# Reshaping a Small Binder on an Alanine-Rich Helical Surface

The target is a lytic transglycosylase domain-containing protein from Tsukamurella, and the binder is a 63-residue minibinder.

Target sequence: MNKSSCALVASLLALGMSGTSFAAHADPNPAASAVPAIPAEYRAPLSEAGKTCPQVDAPLVAGILSAETGFRTDLTPPSGAVSVGNIPPMMWAKFAKPGEQPSDPAAGTHVTARYLCSVAADVEKISAGTSAEGKTALLVTAFSAGSTFATRLRDGSALADTSTPAILTETAAYTAKVLSARDEYKKQGI
Starting binder sequence: MARVIFRGPGGKTVIFDFEDLDLTALEVLDLIISFSAANHPNREFIESLLRDLRRAIRRRREQ

Folding the sequences together gives this model.
Amino acid sequence: MNKSSCALVASLLALGMSGTSFAAHADPNPAASAVPAIPAEYRAPLSEAGKTCPQVDAPLVAGILSAETGFRTDLTPPSGAVSVGNIPPMMWAKFAKPGEQPSDPAAGTHVTARYLCSVAADVEKISAGTSAEGKTALLVTAFSAGSTFATRLRDGSALADTSTPAILTETAAYTAKVLSARDEYKKQGI
Amino acid sequence: MARVIFRGPGGKTVIFDFEDLDLTALEVLDLIISFSAANHPNREFIESLLRDLRRAIRRRREQ
């Protein structure tokens, strides 16, 4: 079970409601400072997480946490995903250090960054010649849809699959949400 | 025009529907499909898809 299956289903339900508001009010609505405020307990963990690998910065991690849970640790999704990063249990087990608990904001932030950096390593193997902007979009897409799906995009086999248009439109919406949040957090000095 | 329909392998209908995506999502989709285009075995399909996507992007930018 990968991140893409759980995240896509949950993201679709939330995005359907948010997407309508977003299209109408991108900048002039004061309540649409379009991202949740970063809770104070996340500031130091985000700074540390942004140093996990060169491909990942603190605003990107914040964008993912914002898109996945809005910085909440009390969600119980049917998929069994855990922590502020909405991490599949198998990936939590792979990237968590001994003693790191899913309910802990710092642990969730660090595990998210380690997982994202693992995906970034996979993306580097297939993205020679891709622009920096394209690599970042591909990273977030692969984080959501899986590194195997990104490899299938590279060799063309993904676009032969009739399920791919729905996957791509859903993951493009997710990726846009993450990157828009990243841009806002960067402006805030994160 | 916001929709691309073609027959894939085995005669199956494949649909991309851009109507519900905002501009930022369309631009992300352009980046991802362009990444795939370099090695795509069906060049006519991928070029038609990118052409329709970029038309949808232009229309949204003009709003």

All structures and binding outcomes here were calculated; nothing was tested in the laboratory.

The target site is built mostly from helices and is rich in small or greasy residues: Ala137, Ala172, Ala176, Leu138, Leu153, Leu168. Polar and charged spots interrupt it, among them Glu133, Arg154 and, in a loop, Asp161 and Thr162. The binder met this surface with its second strand (Lys12, Val14, Phe16), the loop residue Leu21, and one face of its first helix, where Val28, Leu29, Leu31, Ile32 and Phe35 supplied most of the contact.

Each mutant was built from the working design and replaced it only if it was predicted to bind better.

## 1. Positions 28 and 39

The substitutions were valine 28 to threonine and asparagine 39 to glutamine, both on helix 1. For this mutant, the predicted strength of binding shrank. Thr28 kept Val28's contacts with target Ala172, Thr175 and Ala176, and Gln39 pressed more firmly on target Arg154 than asparagine had. Contact alone therefore does not explain the drop; perhaps threonine's polar hydroxyl suited the alanines less well.

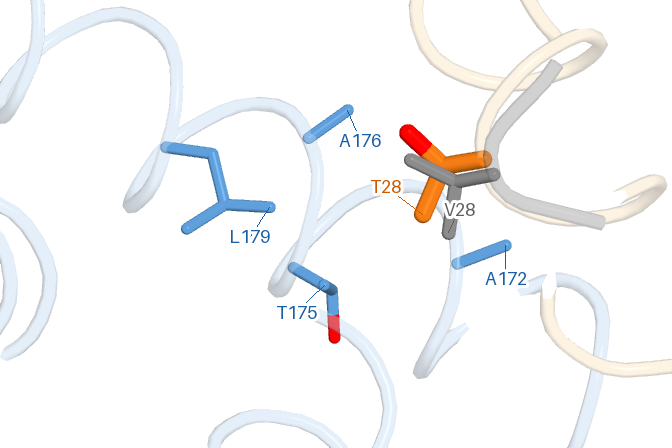
Valine 28 to threonine, with the old side chain in gray, the new one in orange and target residues Ala172, Thr175, Ala176 and Leu179 in blue. Throughout, dashed lines are the polar contacts of just the one model drawn; the text counts only contacts that most of the models share.

## 2. Positions 14 and 35

Here valine 14 became phenylalanine on strand 2, and phenylalanine 35 became isoleucine on helix 1. Predicted binding strength for this mutant seemed level with that of the working design, which stayed in place. Phe14 added target Asp161 to valine's contacts with Thr162 and Pro165. Ile35 kept target Leu138 and Leu153 but lost Ile126, Ser127 and Arg154. The modelled pose also shifted, so gains and losses may simply have offset each other.

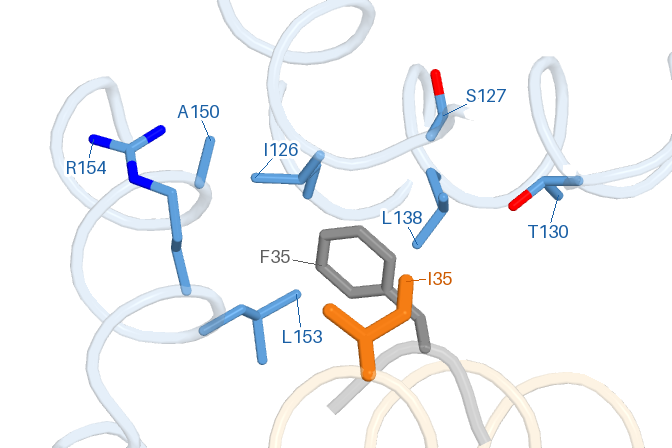
Phenylalanine 35 to isoleucine, beside target residues Ile126, Ser127, Thr130, Leu138, Ala150, Leu153 and Arg154.

## 3. Positions 14, 29 and 41

This mutant combined valine 14 to leucine, leucine 29 to phenylalanine and proline 41 to methionine. Together, the three were predicted to be a severe setback for binding. In the working design, Val14 touched target Thr162 and Pro165, Leu29 touched Leu168 and Ala172, and Pro41 touched Gly156. The mutant's placement on the target was too uncertain to read new contacts from, so no single substitution can be blamed.

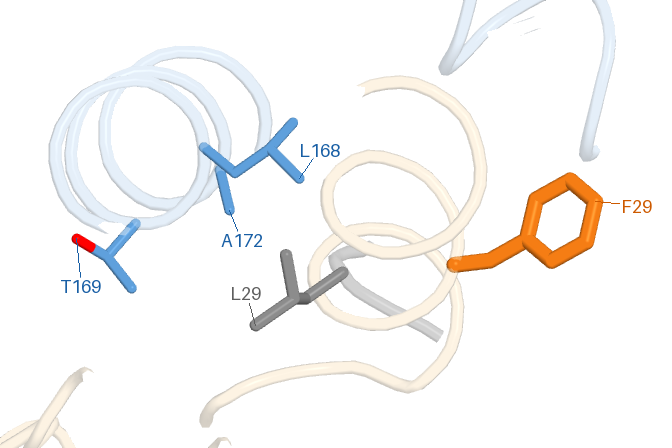
Leucine 29 to phenylalanine, with the mutant laid onto the earlier design's pose, near target residues Leu168, Thr169 and Ala172.

## 4. Positions 12, 17, 33 and 38

Four substitutions came together: lysine 12 to glutamate, aspartate 17 to tyrosine, isoleucine 33 to valine and alanine 38 to phenylalanine. For this mutant, the strength of binding was predicted to shrink. Glu12 still rested on target Thr162, and Phe38 gained contact with Arg154, while positions 17 and 33 lost their slight contacts. One plausible reason is charge: glutamate put a negative group near target Asp161, Thr162's neighbor in the chain.

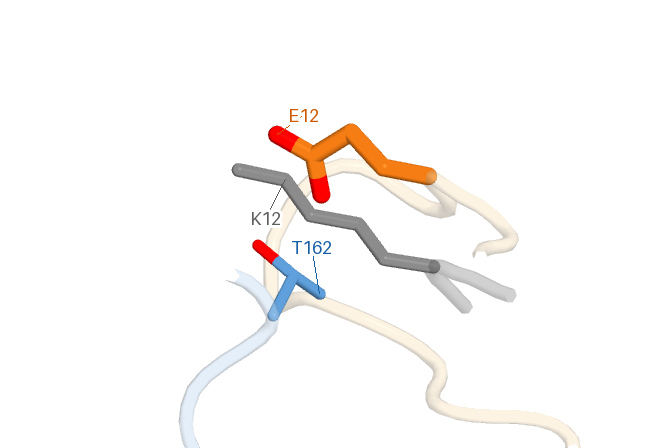
Lysine 12 to glutamate, next to target residue Thr162.

## 5. Positions 28 and 39

Valine 28 was changed to isoleucine and asparagine 39 to tyrosine. Predicted binding strength for this mutant seemed lower than for the working design. Ile28 kept all three of valine's target contacts, and Tyr39 gained both packing and a hydrogen bond with target Arg154. The pose shifted, however, and the binder's Leu31 lost target Ala137. The contacts do not settle why the added hydrogen bond failed to help.

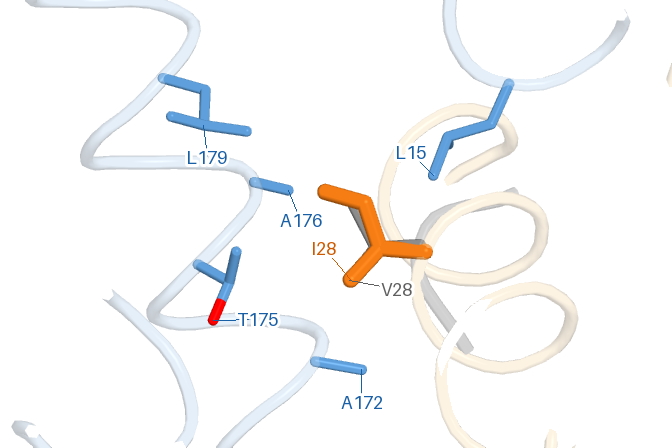
Valine 28 to isoleucine, with the old binder laid onto the new pose, near target residues Leu15, Ala172, Thr175, Ala176 and Leu179.

## 6. Positions 31 and 36

The substitutions were leucine 31 to histidine and serine 36 to lysine, both on helix 1. As a pair, they were predicted to be a large setback for binding. His31 kept target Gly134 and Ala137 but lost Glu133. Ser36 had packed on target Leu153 and hydrogen-bonded to its backbone; Lys36 did neither, and only grazed Ile126 and Arg154. Placing lysine's positive charge near the like-charged Arg154 probably did not help.

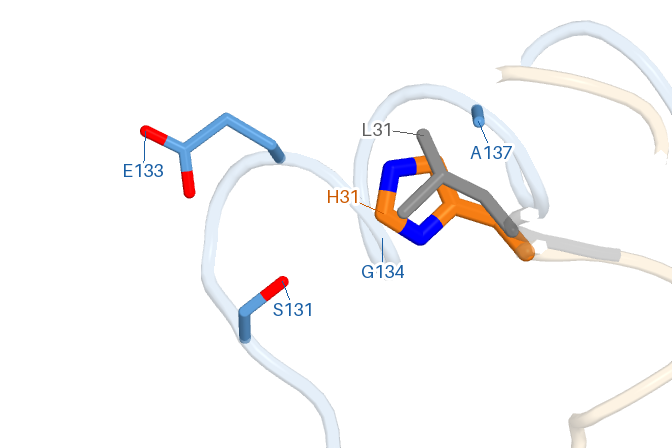
Leucine 31 to histidine, beside target residues Ser131, Glu133, Gly134 and Ala137.

## 7. Positions 14 and 28

This mutant carried valine 14 to leucine and valine 28 to phenylalanine. For it, the predicted strength of binding shrank sharply. Leu14 held the same target residues as valine, Thr162 and Pro165. Phe28 gave up Ala172, kept Thr175 and Ala176, and reached Ala137 and Leu179. The large ring may have been too bulky for a spot lined with small alanines, though the pair was not tested separately.

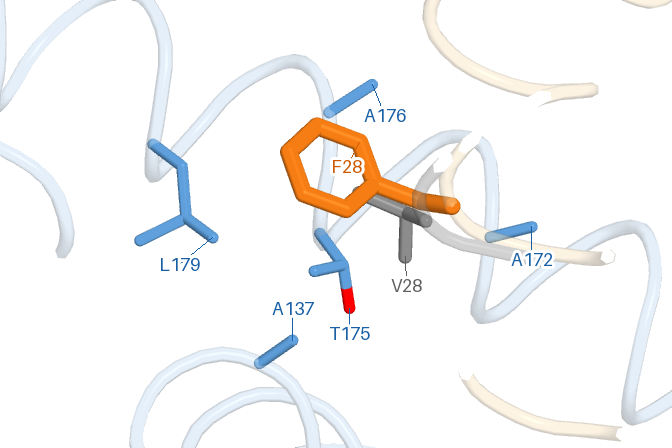
Valine 28 to phenylalanine, among target residues Ala137, Ala172, Thr175, Ala176 and Leu179.

## 8. Positions 32, 33, 36 and 40

Isoleucines 32 and 33 both became leucine, while serine 36 and histidine 40 both became alanine. Predicted binding strength for this mutant seemed higher than for the working design, so all four substitutions were carried forward. Leu32 kept target Leu138, dropped Ala137, and gained Thr141 and Leu168. Ala36 gave up serine's hydrogen bond, while Ala40 lost histidine's packing on Gly156 and Leu159 but formed a backbone-to-backbone hydrogen bond with Arg154. Leu32's wider greasy contact may have outweighed the losses.

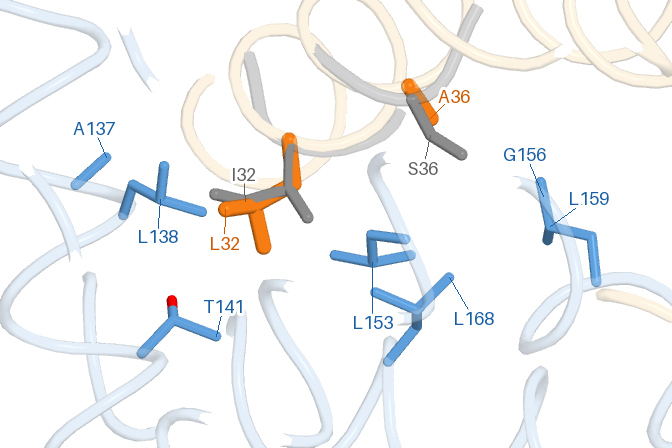
Isoleucine 32 to leucine and serine 36 to alanine, near target residues Ala137, Leu138, Thr141, Leu153, Gly156, Leu159 and Leu168.

## 9. Positions 15 and 35

Isoleucine 15 was changed to phenylalanine and phenylalanine 35 to histidine. Together, they were predicted to be a large setback for binding. Phe15 still only skimmed target Pro165. His35 gained a hydrogen bond to the backbone of target Ile126 but packed on Leu138 alone, losing Ser127, Leu153 and Arg154. Histidine's smaller, more polar ring was probably a poor substitute for phenylalanine's greasy surface.

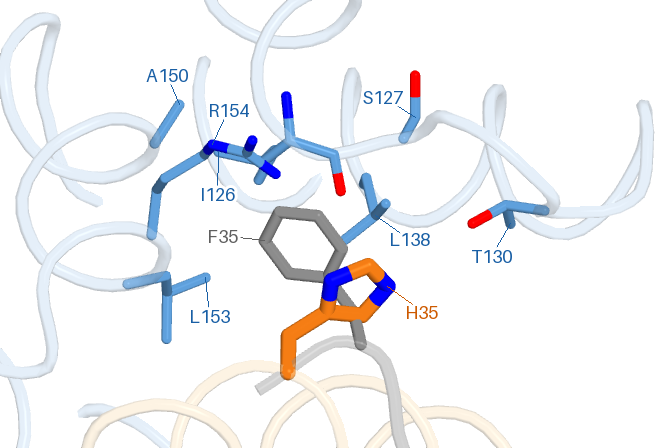
Phenylalanine 35 to histidine, beside target residues Ile126, Ser127, Thr130, Leu138, Ala150, Leu153 and Arg154.

## 10. Positions 16, 21 and 36

The three substitutions were phenylalanine 16 to isoleucine, leucine 21 to tryptophan and alanine 36 to methionine. For this mutant, the strength of binding was predicted to shrink greatly. Trp21 added target Ala172 to Thr169, and Met36 packed on Leu153 and Leu159. Ile16, however, kept Pro165 and lost Leu168, perhaps because it is smaller than phenylalanine. Asn42 also lost its hydrogen bond to the backbone of target Gly156.

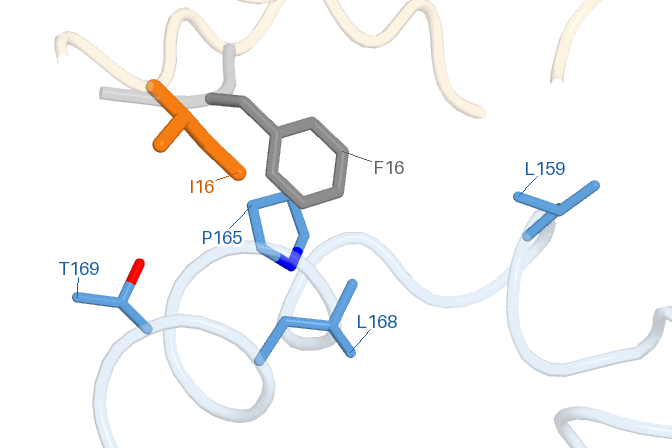
Phenylalanine 16 to isoleucine, near target residues Leu159, Pro165, Leu168 and Thr169.

## 11. Positions 21, 28, 29 and 35

This mutant combined leucine 21 to isoleucine, valine 28 to methionine, leucine 29 to tyrosine and phenylalanine 35 to tyrosine. Predicted binding strength seemed far lower than for the working design. Yet Met28 added target Ala137, and the two tyrosines gained hydrogen bonds to the target backbone, Tyr29 at Pro165 and Tyr35 at Ile126. Elsewhere, Phe16 lost Leu168 and Leu31 lost Glu133. These contacts do not account for so large a drop.

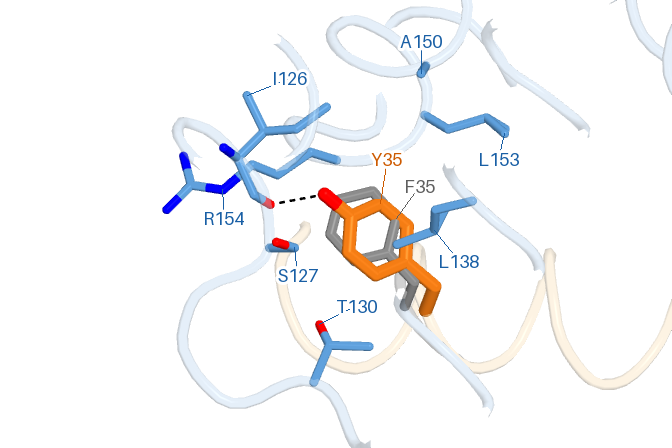
Phenylalanine 35 to tyrosine, beside target residues Ile126, Ser127, Thr130, Leu138, Ala150, Leu153 and Arg154.

## 12. Positions 24, 25 and 35

Threonine 24 became serine, alanine 25 became histidine and phenylalanine 35 became leucine. The trio was predicted to be a large setback for binding. Ser24 loosened its hold on target Ala176. Leu35 kept Leu138 and Arg154 and gained Thr130, but lost Ile126, Ser127 and Leu153. His25 pressed on target Ala172 and Ala173, where a bulky, polar ring may have fitted poorly against small alanines.

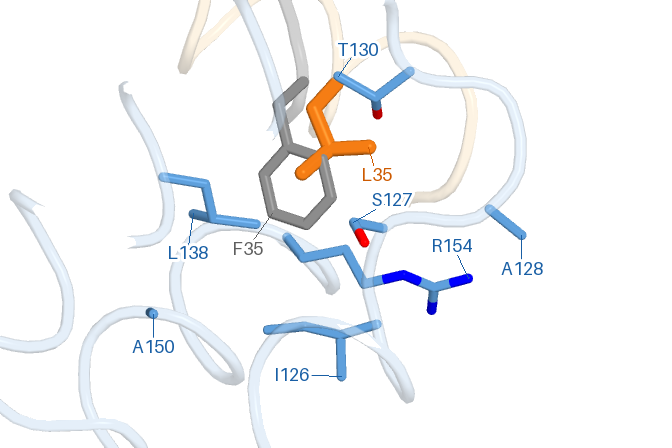
Phenylalanine 35 to leucine, near target residues Ile126, Ser127, Ala128, Thr130, Leu138, Ala150 and Arg154.

## 13. Positions 32 and 46

The substitutions were leucine 32 to methionine and isoleucine 46 to phenylalanine, the latter on helix 2. For this mutant, the predicted strength of binding held steady, and the working design was kept. Met32 exchanged target Leu168 for Ala137, while Phe46 kept Leu159 and added Leu153. Phe35 lost Ser127 and Leu153. Both new side chains were still greasy, which may be why little changed overall.

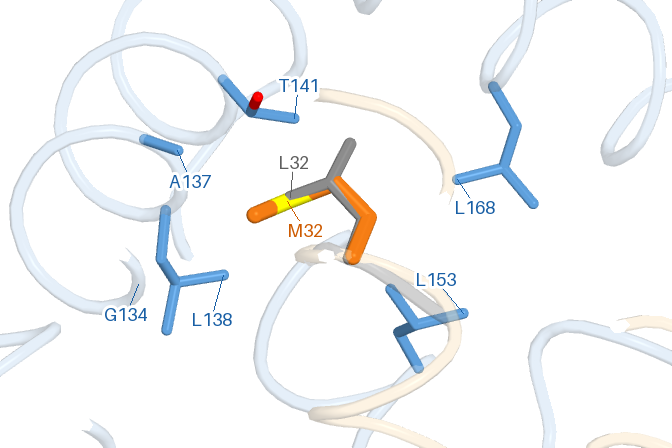
Leucine 32 to methionine, among target residues Gly134, Ala137, Leu138, Thr141, Leu153 and Leu168.

## 14. Positions 16 and 28

Phenylalanine 16 was changed to isoleucine and valine 28 to leucine. Predicted binding strength for this mutant seemed far lower than for the working design. Ile16 again kept target Pro165 without Leu168, and Leu28 kept Thr175 and Ala176 without Ala172. Leu31 also lost Glu133 and Ala137. The loss of greasy contact probably mattered, but the two substitutions cannot be separated.

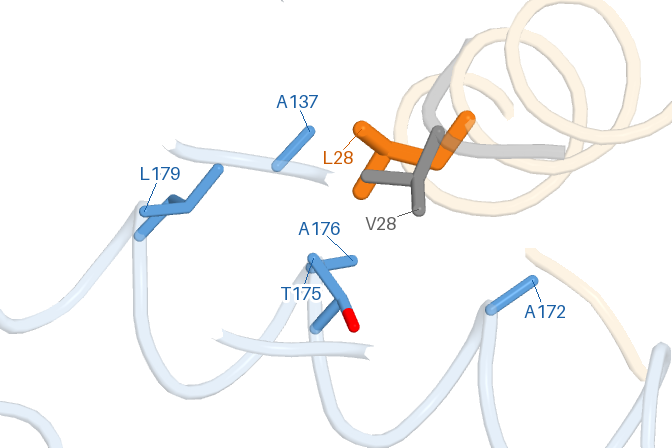
Valine 28 to leucine, near target residues Ala137, Ala172, Thr175, Ala176 and Leu179.

## 15. Positions 14, 24 and 49

This mutant carried valine 14 to leucine, threonine 24 to alanine and leucine 49 to isoleucine. Together, they were predicted to be an improvement for binding, and all three were carried forward. Leu14 kept target Pro165 and added Leu159 and Thr162, plausibly because leucine is larger than valine. Ala24 only grazed Ala176, and position 49 touched nothing steadily before or after. Lys12, unchanged, gained a hydrogen bond to the backbone of target Ala160.

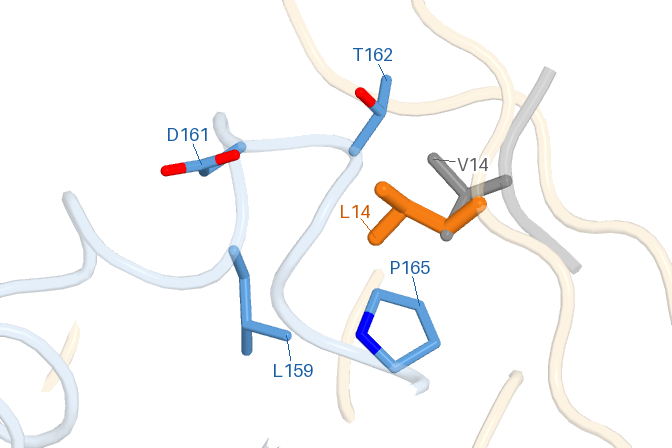
Valine 14 to leucine, beside target residues Leu159, Asp161, Thr162 and Pro165.

## 16. Positions 8 and 12

Glycine 8 became alanine and lysine 12 became asparagine. For this mutant, the strength of binding was predicted to grow, and both substitutions were kept. Asn12 preserved lysine's hydrogen bond to the backbone of target Ala160 and also packed on Thr162. Ala8 lightly touched Leu159 and Ala160, where glycine had made no steady contact. Asparagine may suit this spot because it is compact, uncharged and still able to hydrogen-bond.

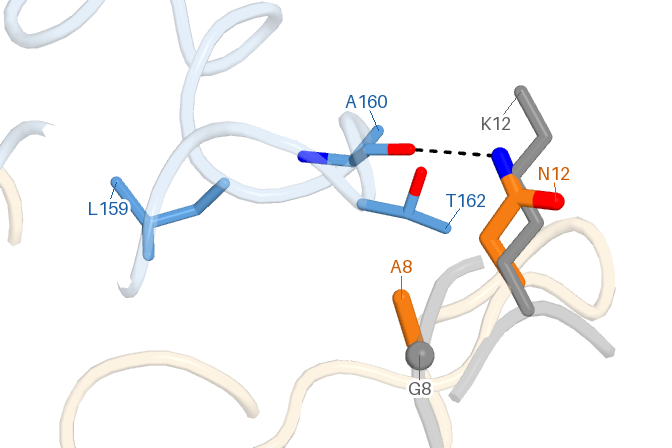
Lysine 12 to asparagine and glycine 8 to alanine, near target residues Leu159, Ala160 and Thr162.

## The final design

This last mutant was the best design overall, predicted to bind far more strongly than the starting binder.

Final binder sequence: MARVIFRAPGGNTLIFDFEDLDLAALEVLDLLLSFAAANAPNREFIESILRDLRRAIRRRREQ

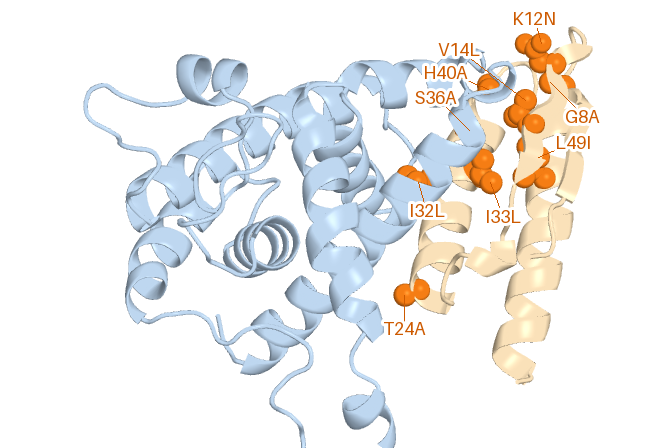
The whole final complex, with the target in pale blue, the binder in pale orange and the side chains that differ from the start as orange spheres.

## What this target wants from a binder

The predictions favored a greasy helix face with side chains of carefully chosen size. Position 28 favored valine: threonine, isoleucine, phenylalanine, methionine and leucine all appeared in mutants predicted to be weaker, though always with other substitutions. Position 35 favored phenylalanine, which spans Ile126 to Arg154 on the target. Histidine, tyrosine and leucine came with large predicted losses, while isoleucine came with none.

Leucine served well at positions 21, 29 and 31, and at 32, where methionine was also tolerated. At position 36, small alanine was accepted, whereas lysine and methionine appeared in much weaker mutants.

On the strand, phenylalanine 16 looked worth keeping for its contact with target Pro165 and Leu168. Leucine 14 depended on its company, appearing in both weaker and stronger mutants. Position 12 favored a side chain that can hydrogen-bond to Ala160's backbone without a negative charge.

The predictions advise against bulk or polarity beside the alanines, and against positive charge near Arg154. They also caution that an added contact or hydrogen bond does not guarantee stronger predicted binding. Because every mutant combined substitutions, these remain leanings rather than proven rules.